# Shaping a nanobody against a Rieske iron-sulfur subunit

The surface this nanobody covers is made almost entirely of loops, with one arginine contributed by a strand, and it mixes charged side chains with small hydrophobic patches. It belongs to the Rieske iron-sulfur subunit of the cytochrome bc1 complex from Propionibacteriaceae.

Target sequence: MSYVITRRSLLGGTGLAVAAVTGSSLLAGCSDTSGGSGSGGIPVKDVPVGSAYIQQNGDYVVIQPTAGHFRAFSRVCPHAGCKVNKVEGDNIVCPCHGSRYSVVDGSRVSGPTPRGLTEVPVKVDGKTLEVG

Starting nanobody: QVQLVETGGGLVQAGGSLRLSCVASGGTFSLIYMGWFRQAPGKERDFVAGILTDNGKTYYQDSVKGRFTISRDNAKNTVYLQMNSLKPEDTAVYYCKAVIVRYSDPARAHDVWGRGTLVTVSS

Predicted structure:
Amino acid sequence: MSYVITRRSLLGGTGLAVAAVTGSSLLAGCSDTSGGSGSGGIPVKDVPVGSAYIQQNGDYVVIQPTAGHFRAFSRVCPHAGCKVNKVEGDNIVCPCHGSRYSVVDGSRVSGPTPRGLTEVPVKVDGKTLEVG
Amino acid sequence: QVQLVETGGGLVQAGGSLRLSCVASGGTFSLIYMGWFRQAPGKERDFVAGILTDNGKTYYQDSVKGRFTISRDNAKNTVYLQMNSLKPEDTAVYYCKAVIVRYSDPARAHDVWGRGTLVTVSS
């Protein structure tokens, strides 16, 4: 089963963000939303340039190979379904069998994986990224 | 619209060298990254080397480090792969890849692939 899921976290305490930002999407209706503290997507500032941001409590990894240019991927490693969990140098690493993926484009670098990470949609929305 | 053309493939004996070139052309785009992948028969495409256009940072698969060198000529939208100390296991079709941003979608990068050039390393 693919890990391609579409959901967003909401940042708590922002009642007014409702109208202008979310006109095209349901804040809670697109996916189940547990009682998490977040709202909106991933903050742009959390994604390092030339590297990756991995949602430790979520399903996605986001890269920014050059400033302002984002791509996102499922954390699910195509080899055996483990989730990638860290960045070592220029590689996104799966902990189970050591598959490695490029922070530039998510492609396979090494290890037993048969292919790169599965790309998912990403959209810049102000200072946040909507992923999935 | 955007096209990548690889040249420089061929037959070489083990221990020899080849230099691959790839030119990106066509359309209106910003070129972020160029790189090389290779595909041996029956296998997936595998990353070999890449270079960022803005700062020249290079990336290499571990098995080619010290043997392969990627370089660029940004004025010509061209990337080169110097392949030294070639081994039979380097035999593959080598594909150029570019990551571009089109002016019509400036926040999203896209992959473009070349048609490939065959490298055969005989023992």
């Amino acid at each position: 089963m693919s890990y391609v899921i579409t959901r967003r976290s909401l940042l708590g305490g922002t009642g007014l963000a409702v109208a202008a930002v979310t006109g095209s999407s349901l804040l809670a209706g697109c996916s189940d939303t547990s009682g998490g503290s977040g709202s909106g997507g991933i903050p742009v500032k959390d994604v390092p340039v030339g590297s990756a941001y991995i949602q430790q409590n979520g399903d996605y990894v986001v890269i920014q190979p050059t400033a302002g240019h984002f791509r996102a991927f499922s954390r699910v490693c195509p080899h055996a379904g483990c989730k990638v969990n860290k960045v070592e140098g220029d590689n996104i690493v799966c902990p189970c069998h050591g598959s490695r993926y490029s922070v530039v484009d998510g492609s396979r670098v090494s290890g037993p994986t048969p292919r790169g990470l599965t790309e998912v949609p990403v959209k810049v929305d102000g200072k946040t990224l909507e992923v999935g | 619209q955007v096209q990548l053309v690889e040249t420089g493939g061929g037959l070489v004996q083990a221990g020899g060298s080849l230099r691959l070139s790839c030119v990106a052309s066509g359309g209106t785009f910003s070129l972020i990254y160029m790189g090389w992948f290779r595909q041996a028969p029956g296998k997936e495409r595998d990353f070999v080397a890449g270079i960022l256009t803005d700062n020249g940072k290079t990336y290499y698969q571990d098995s080619v480090k010290g043997r392969f060198t990627i370089s660029r000529d940004n004025a010509k939208n061209t990337v080169y792969l110097q392949m030294n100390s070639l081994k039979p296991e380097d035999t593959a079709v080598y594909y150029c890849k570019a990551v571009i941003v089109r002016y019509s979608d400036p926040a999203r990068a896209h992959d473009v692939w070349g048609r490939g050039t065959l490298v055969t390393v005989s023992s």

Every structure and binding outcome here is a computed prediction, with no experimental measurement behind it. Residues are numbered sequentially along each chain, rather than by an antibody scheme.

In the starting model, the binder's D46, K57, K97 and D111 form salt bridges with the target's R108, D90, D105 and R71, respectively. The binder's I32 and V101 rest against target H69, and its Y33 and Y59 against target V104. At each step, a script makes one or two replacements in the parent sequence, meaning the best design so far.

## Step 1: V101A/D111L

Problem: What verdict would you give V101A/D111L in CDR3 for binding the target?

Solution: Strongly unfavourable; predicted binding drops, and the model no longer places the binder with confidence. In the parent, V101 touches target H69, while D111 pairs with target R71 despite the nearby negative charge of target E119. Alanine offers less surface and leucine cannot form a salt bridge, so either could be responsible. The starting sequence remains the parent.

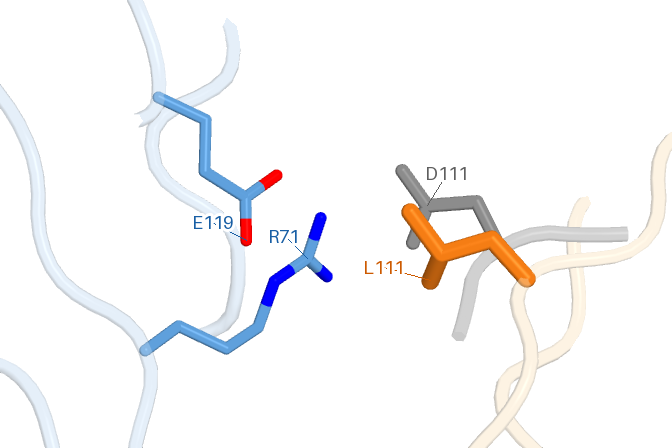
D111L overlaid on the parent's pose near target R71 and E119, with the old side chain in gray, the new one in orange and target residues in blue. Here and below, any dashes link polar atoms that lie close in one sampled model; the text goes by what most predictions agree on, which may be fewer bonds.

## Step 2: Y59L/K97R

Problem: Does the binder bind the target better with Y59L/K97R?

Solution: No, it is predicted to bind far worse, with no reliable docked arrangement. The binder's Y59, in CDR2, lies against target D90 and V104, and its K97, in CDR3, pairs with target D105. Leucine gives up the broad ring, while arginine keeps the charge but brings a bulkier tip near target R71. The two effects cannot be separated, and both replacements are dropped.

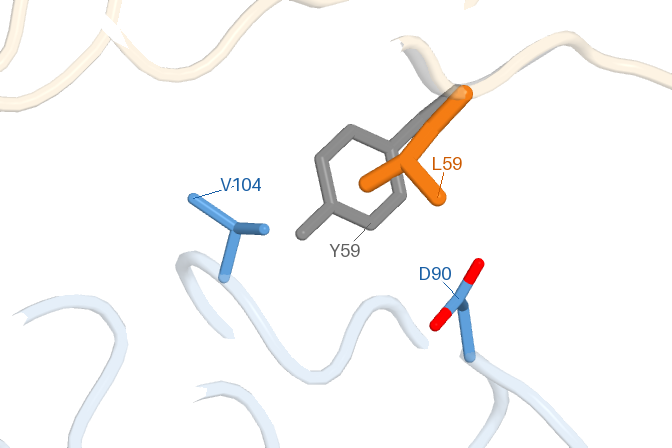
Y59L overlaid on the parent's pose, with target D90 and V104.

## Step 3: K97N

Problem: What is the expected binding outcome of K97N?

Solution: Probably much diminished binding, and the complex becomes uncertain. A short, neutral asparagine would ease repulsion from target R71, but it cannot keep the salt bridge to target D105. That bridge seems to be worth more than the repulsion costs, so the binder keeps K97.

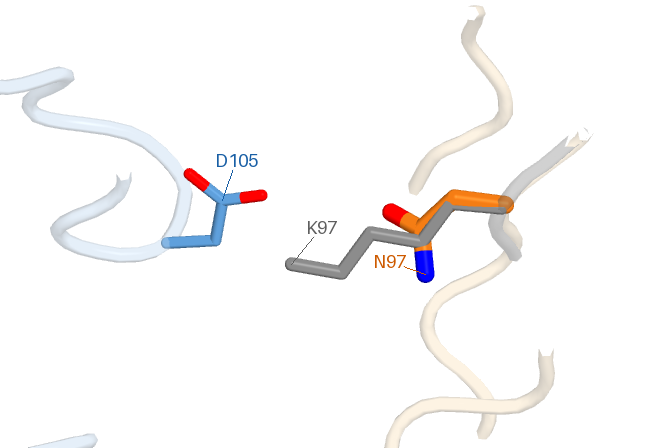
K97N overlaid on the parent's pose, with target D105.

## Step 4: N55D

Problem: How would you judge N55D, in CDR2, for binding?

Solution: Strongly unfavourable; predicted binding falls, and no dependable pose emerges. The binder's N55 has no persistent contact with the target, so the contacts do not explain this result. An added negative charge might disturb the loop, but that is speculation. The parent stays.

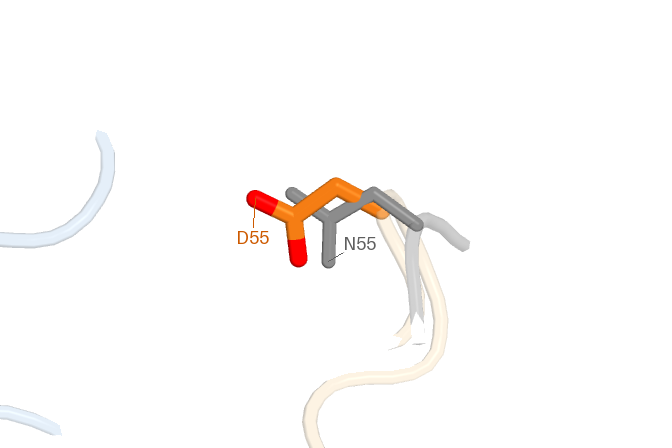
N55D overlaid on the parent's pose, with no target residue close enough to draw.

## Step 5: D111E

Problem: Does D111E help the binder hold the target?

Solution: No, predicted binding is far worse, and the binder's position is unresolved. Glutamate keeps the negative charge but reaches one carbon farther. The binder's D111 sits near both an attractive partner, target R71, and a repulsive one, target E119, so extra length may upset that balance. Aspartate is retained.

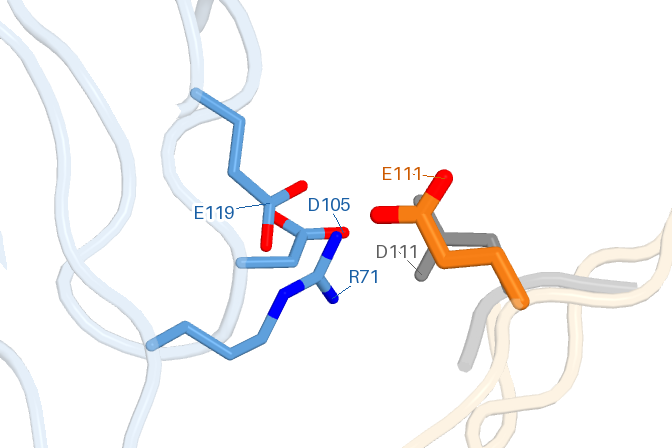
D111E overlaid on the parent's pose, with target R71, D105 and E119.

## Step 6: I32L/K57T

Problem: What should we expect from I32L/K57T?

Solution: Probably much weaker binding, with no convincing model of the complex. Leucine moves the branch point of I32, the CDR1 residue against target H69. Threonine removes the CDR2 charge that pairs with target D90. The lost salt bridge is a plausible cause, but neither replacement is tested alone, and neither is kept.

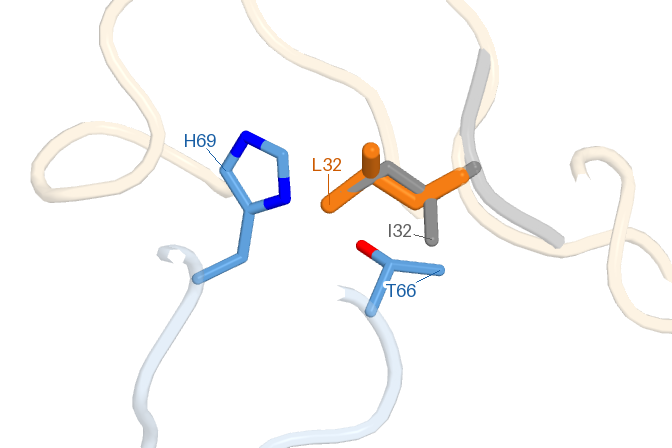
I32L overlaid on the parent's pose, with target T66 and H69.

## Step 7: I32V/V101Y

Problem: What is your verdict on I32V/V101Y?

Solution: Strongly favourable; predicted binding goes up by a wide margin. Both binder positions keep their contact with target H69. V32 now also touches target T66, as does the binder's unchanged L52, and Y101 adds a hydrogen bond to the backbone of target F70.

Tyrosine offers a flat ring that can lie against histidine, along with a hydroxyl able to form hydrogen bonds. The smaller valine may let the binder settle closer to target T66. This step alone cannot divide the credit, and both replacements enter the new parent sequence.

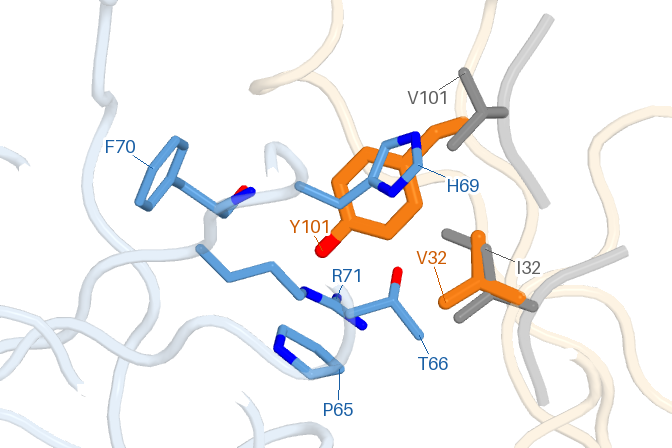
I32V and V101Y with target P65, T66, H69, F70 and R71.

## Step 8: Y101V

Problem: Does the binder bind better with Y101V?

Solution: No, it is predicted to do far worse, and its pose becomes unreliable. This reversal leaves I32V as the only difference from the start, removing the ring against target H69 and the tyrosine's hydrogen bond to target F70. I32V therefore cannot deliver the previous gain by itself, though it may help alongside tyrosine. Y101 stays.

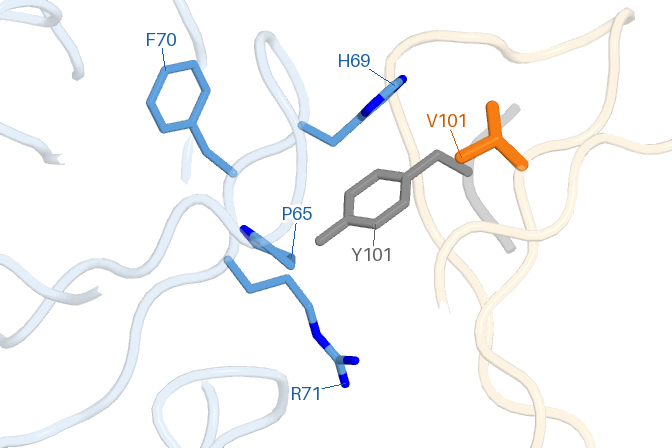
Y101V with target P65, H69, F70 and R71.

## Step 9: Y101T/R108F

Problem: What binding outcome do you expect from Y101T/R108F in CDR3?

Solution: Probably greatly diminished binding, with no settled placement. Threonine has a hydroxyl, but lacks the reach and ring that Y101 presents to target H69 and F70. The binder's R108 has no lasting target contact in this parent. Losing tyrosine could be enough, given step 8, although R108F may contribute. Both are discarded.

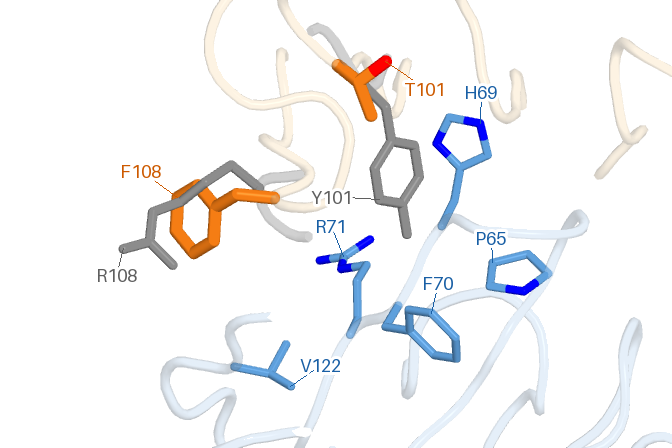
Y101T and R108F with target P65, H69, F70, R71 and V122.

## Step 10: Y101L

Problem: How would you rate Y101L for binding the target?

Solution: Strongly unfavourable; predicted binding goes down, and the docking is uncertain. Leucine is larger than valine, yet has neither a flat face for target H69 nor a hydroxyl for target F70. Hydrophobic bulk alone appears insufficient here, and the parent is unchanged.

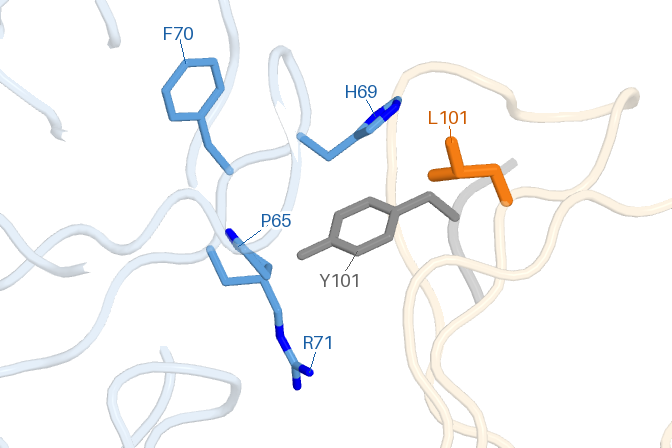
Y101L with target P65, H69, F70 and R71.

## Step 11: V32Q

Problem: Is binding better with V32Q in CDR1?

Solution: Yes, it is predicted to be better. Where valine touches target T66 and H69, glutamine lies against target P65 and hydrogen-bonds to T66. Its longer side chain and amide tip seem well suited to a proline beside a polar threonine.

The binder also shifts. Its K97 is no longer close to the like charge of target R71, which may help. Its Y101 loses the hydrogen bond to target F70 but stays against H69, suggesting that the ring contact matters more than that bond. V32Q joins Y101 in the parent sequence.

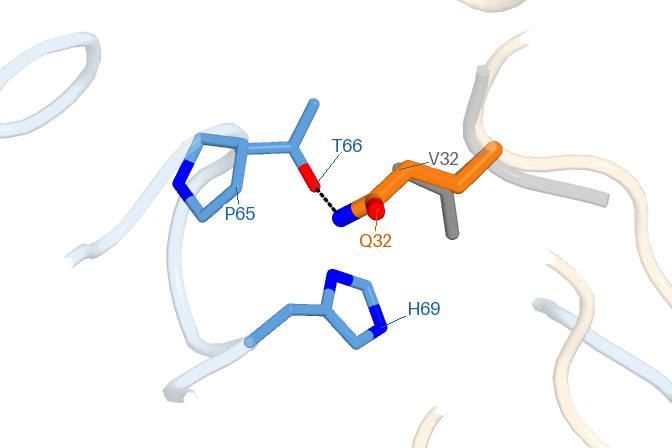
V32Q with target P65, T66 and H69, the old binder overlaid on the new pose.

## Step 12: S104A/D105Y

Problem: What is the likely outcome of S104A/D105Y in the binder's CDR3?

Solution: Probably much poorer binding, without a trustworthy pose. Neither original residue touches the target consistently, so the contacts offer no explanation. Serine and aspartate often stabilise turns, and replacing them might reshape the loop. The pair is set aside.

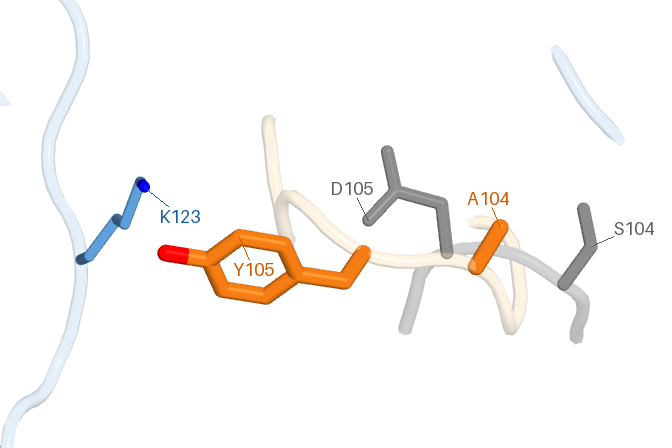
S104A and D105Y overlaid on the parent's pose, with target K123.

## Step 13: P106F/A109Y

Problem: What verdict does P106F/A109Y earn?

Solution: Strongly unfavourable; predicted binding declines, and the model cannot settle on a complex. In the parent's CDR3, P106 only grazes target Y3, while A109 sits against target R71. Replacing proline may loosen the loop, and tyrosine may crowd the arginine that pairs with the binder's D111. Either could be at fault, and neither carries forward.

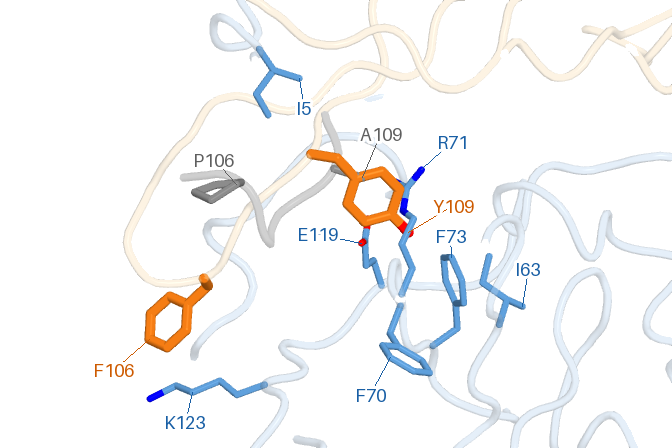
P106F and A109Y overlaid on the parent's pose, with target residues including F70, R71, F73 and E119.

## Step 14: D111R

Problem: Does the binder do better with D111R?

Solution: No, predicted binding is far worse, with no clear docking position. Arginine could in principle pair with target E119, but it replaces the salt bridge to target R71 with a like charge. Together with step 5, this suggests that the site needs both a negative charge and a short reach. D111 stays.

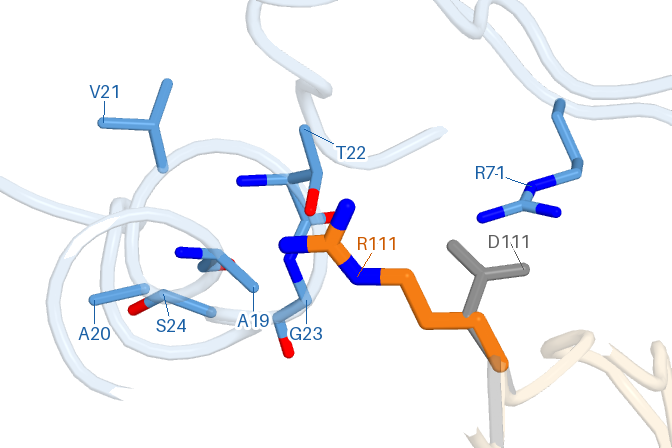
D111R overlaid on the parent's pose, with target R71 and residues A19 to S24.

## Step 15: Y101E

Problem: What would you expect Y101E to do to binding?

Solution: Probably diminish it greatly, leaving the pose in doubt. Glutamate trades the ring against target H69 for a flexible, charged side chain that is costly to bury. As with valine and leucine, the missing aromatic surface is a likely cause. The parent is retained.

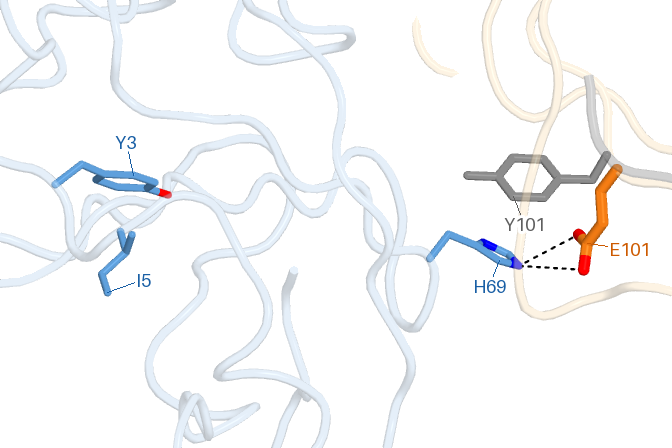
Y101E with target Y3, I5 and H69.

## The resulting design

The best design comes from step 11 and differs from the start by I32Q/V101Y. It is predicted to bind far better than the starting nanobody, although confidence in its modelled interface is only moderate.

Final sequence: QVQLVETGGGLVQAGGSLRLSCVASGGTFSLQYMGWFRQAPGKERDFVAGILTDNGKTYYQDSVKGRFTISRDNAKNTVYLQMNSLKPEDTAVYYCKAVIYRYSDPARAHDVWGRGTLVTVSS

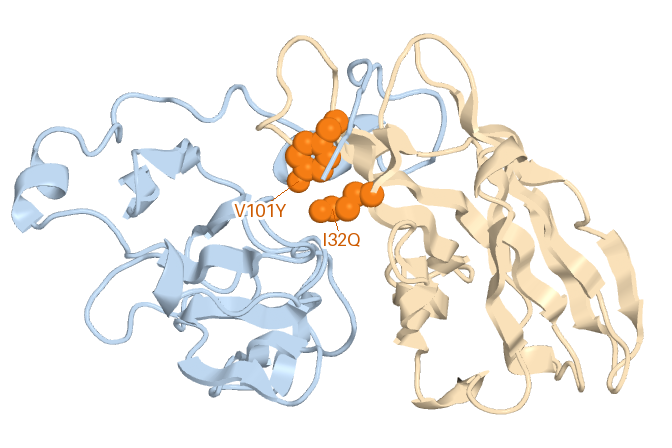
The whole final complex, with the target in pale blue, the binder in pale orange and the side chains that differ from the start as orange spheres.

## What this target wants

The predictions favour a binder that engages the target loop holding P65, T66 and H69. That means tyrosine at binder position 101, with its ring against H69, and glutamine at position 32, touching P65 and hydrogen-bonding to T66.

They also favour keeping the binder's short, acidic D111 against target R71 and its long, basic K97 against target D105. The modelled interface further pairs binder K57 with target D90 and binder D46 with target R108. The binder's Y33 and Y59 cover target V104, its F37 meets target S107, and its small A109 sits beside target R71. None of these additional positions is tested by a single replacement, so the case for them is less direct.

The predictions argue against giving up the ring at binder position 101, neutralising K97, or lengthening or reversing the charge of D111. They also advise care with the binder's CDR loops away from the interface, since N55D and S104A/D105Y both sharply reduce predicted binding without removing any steady contact.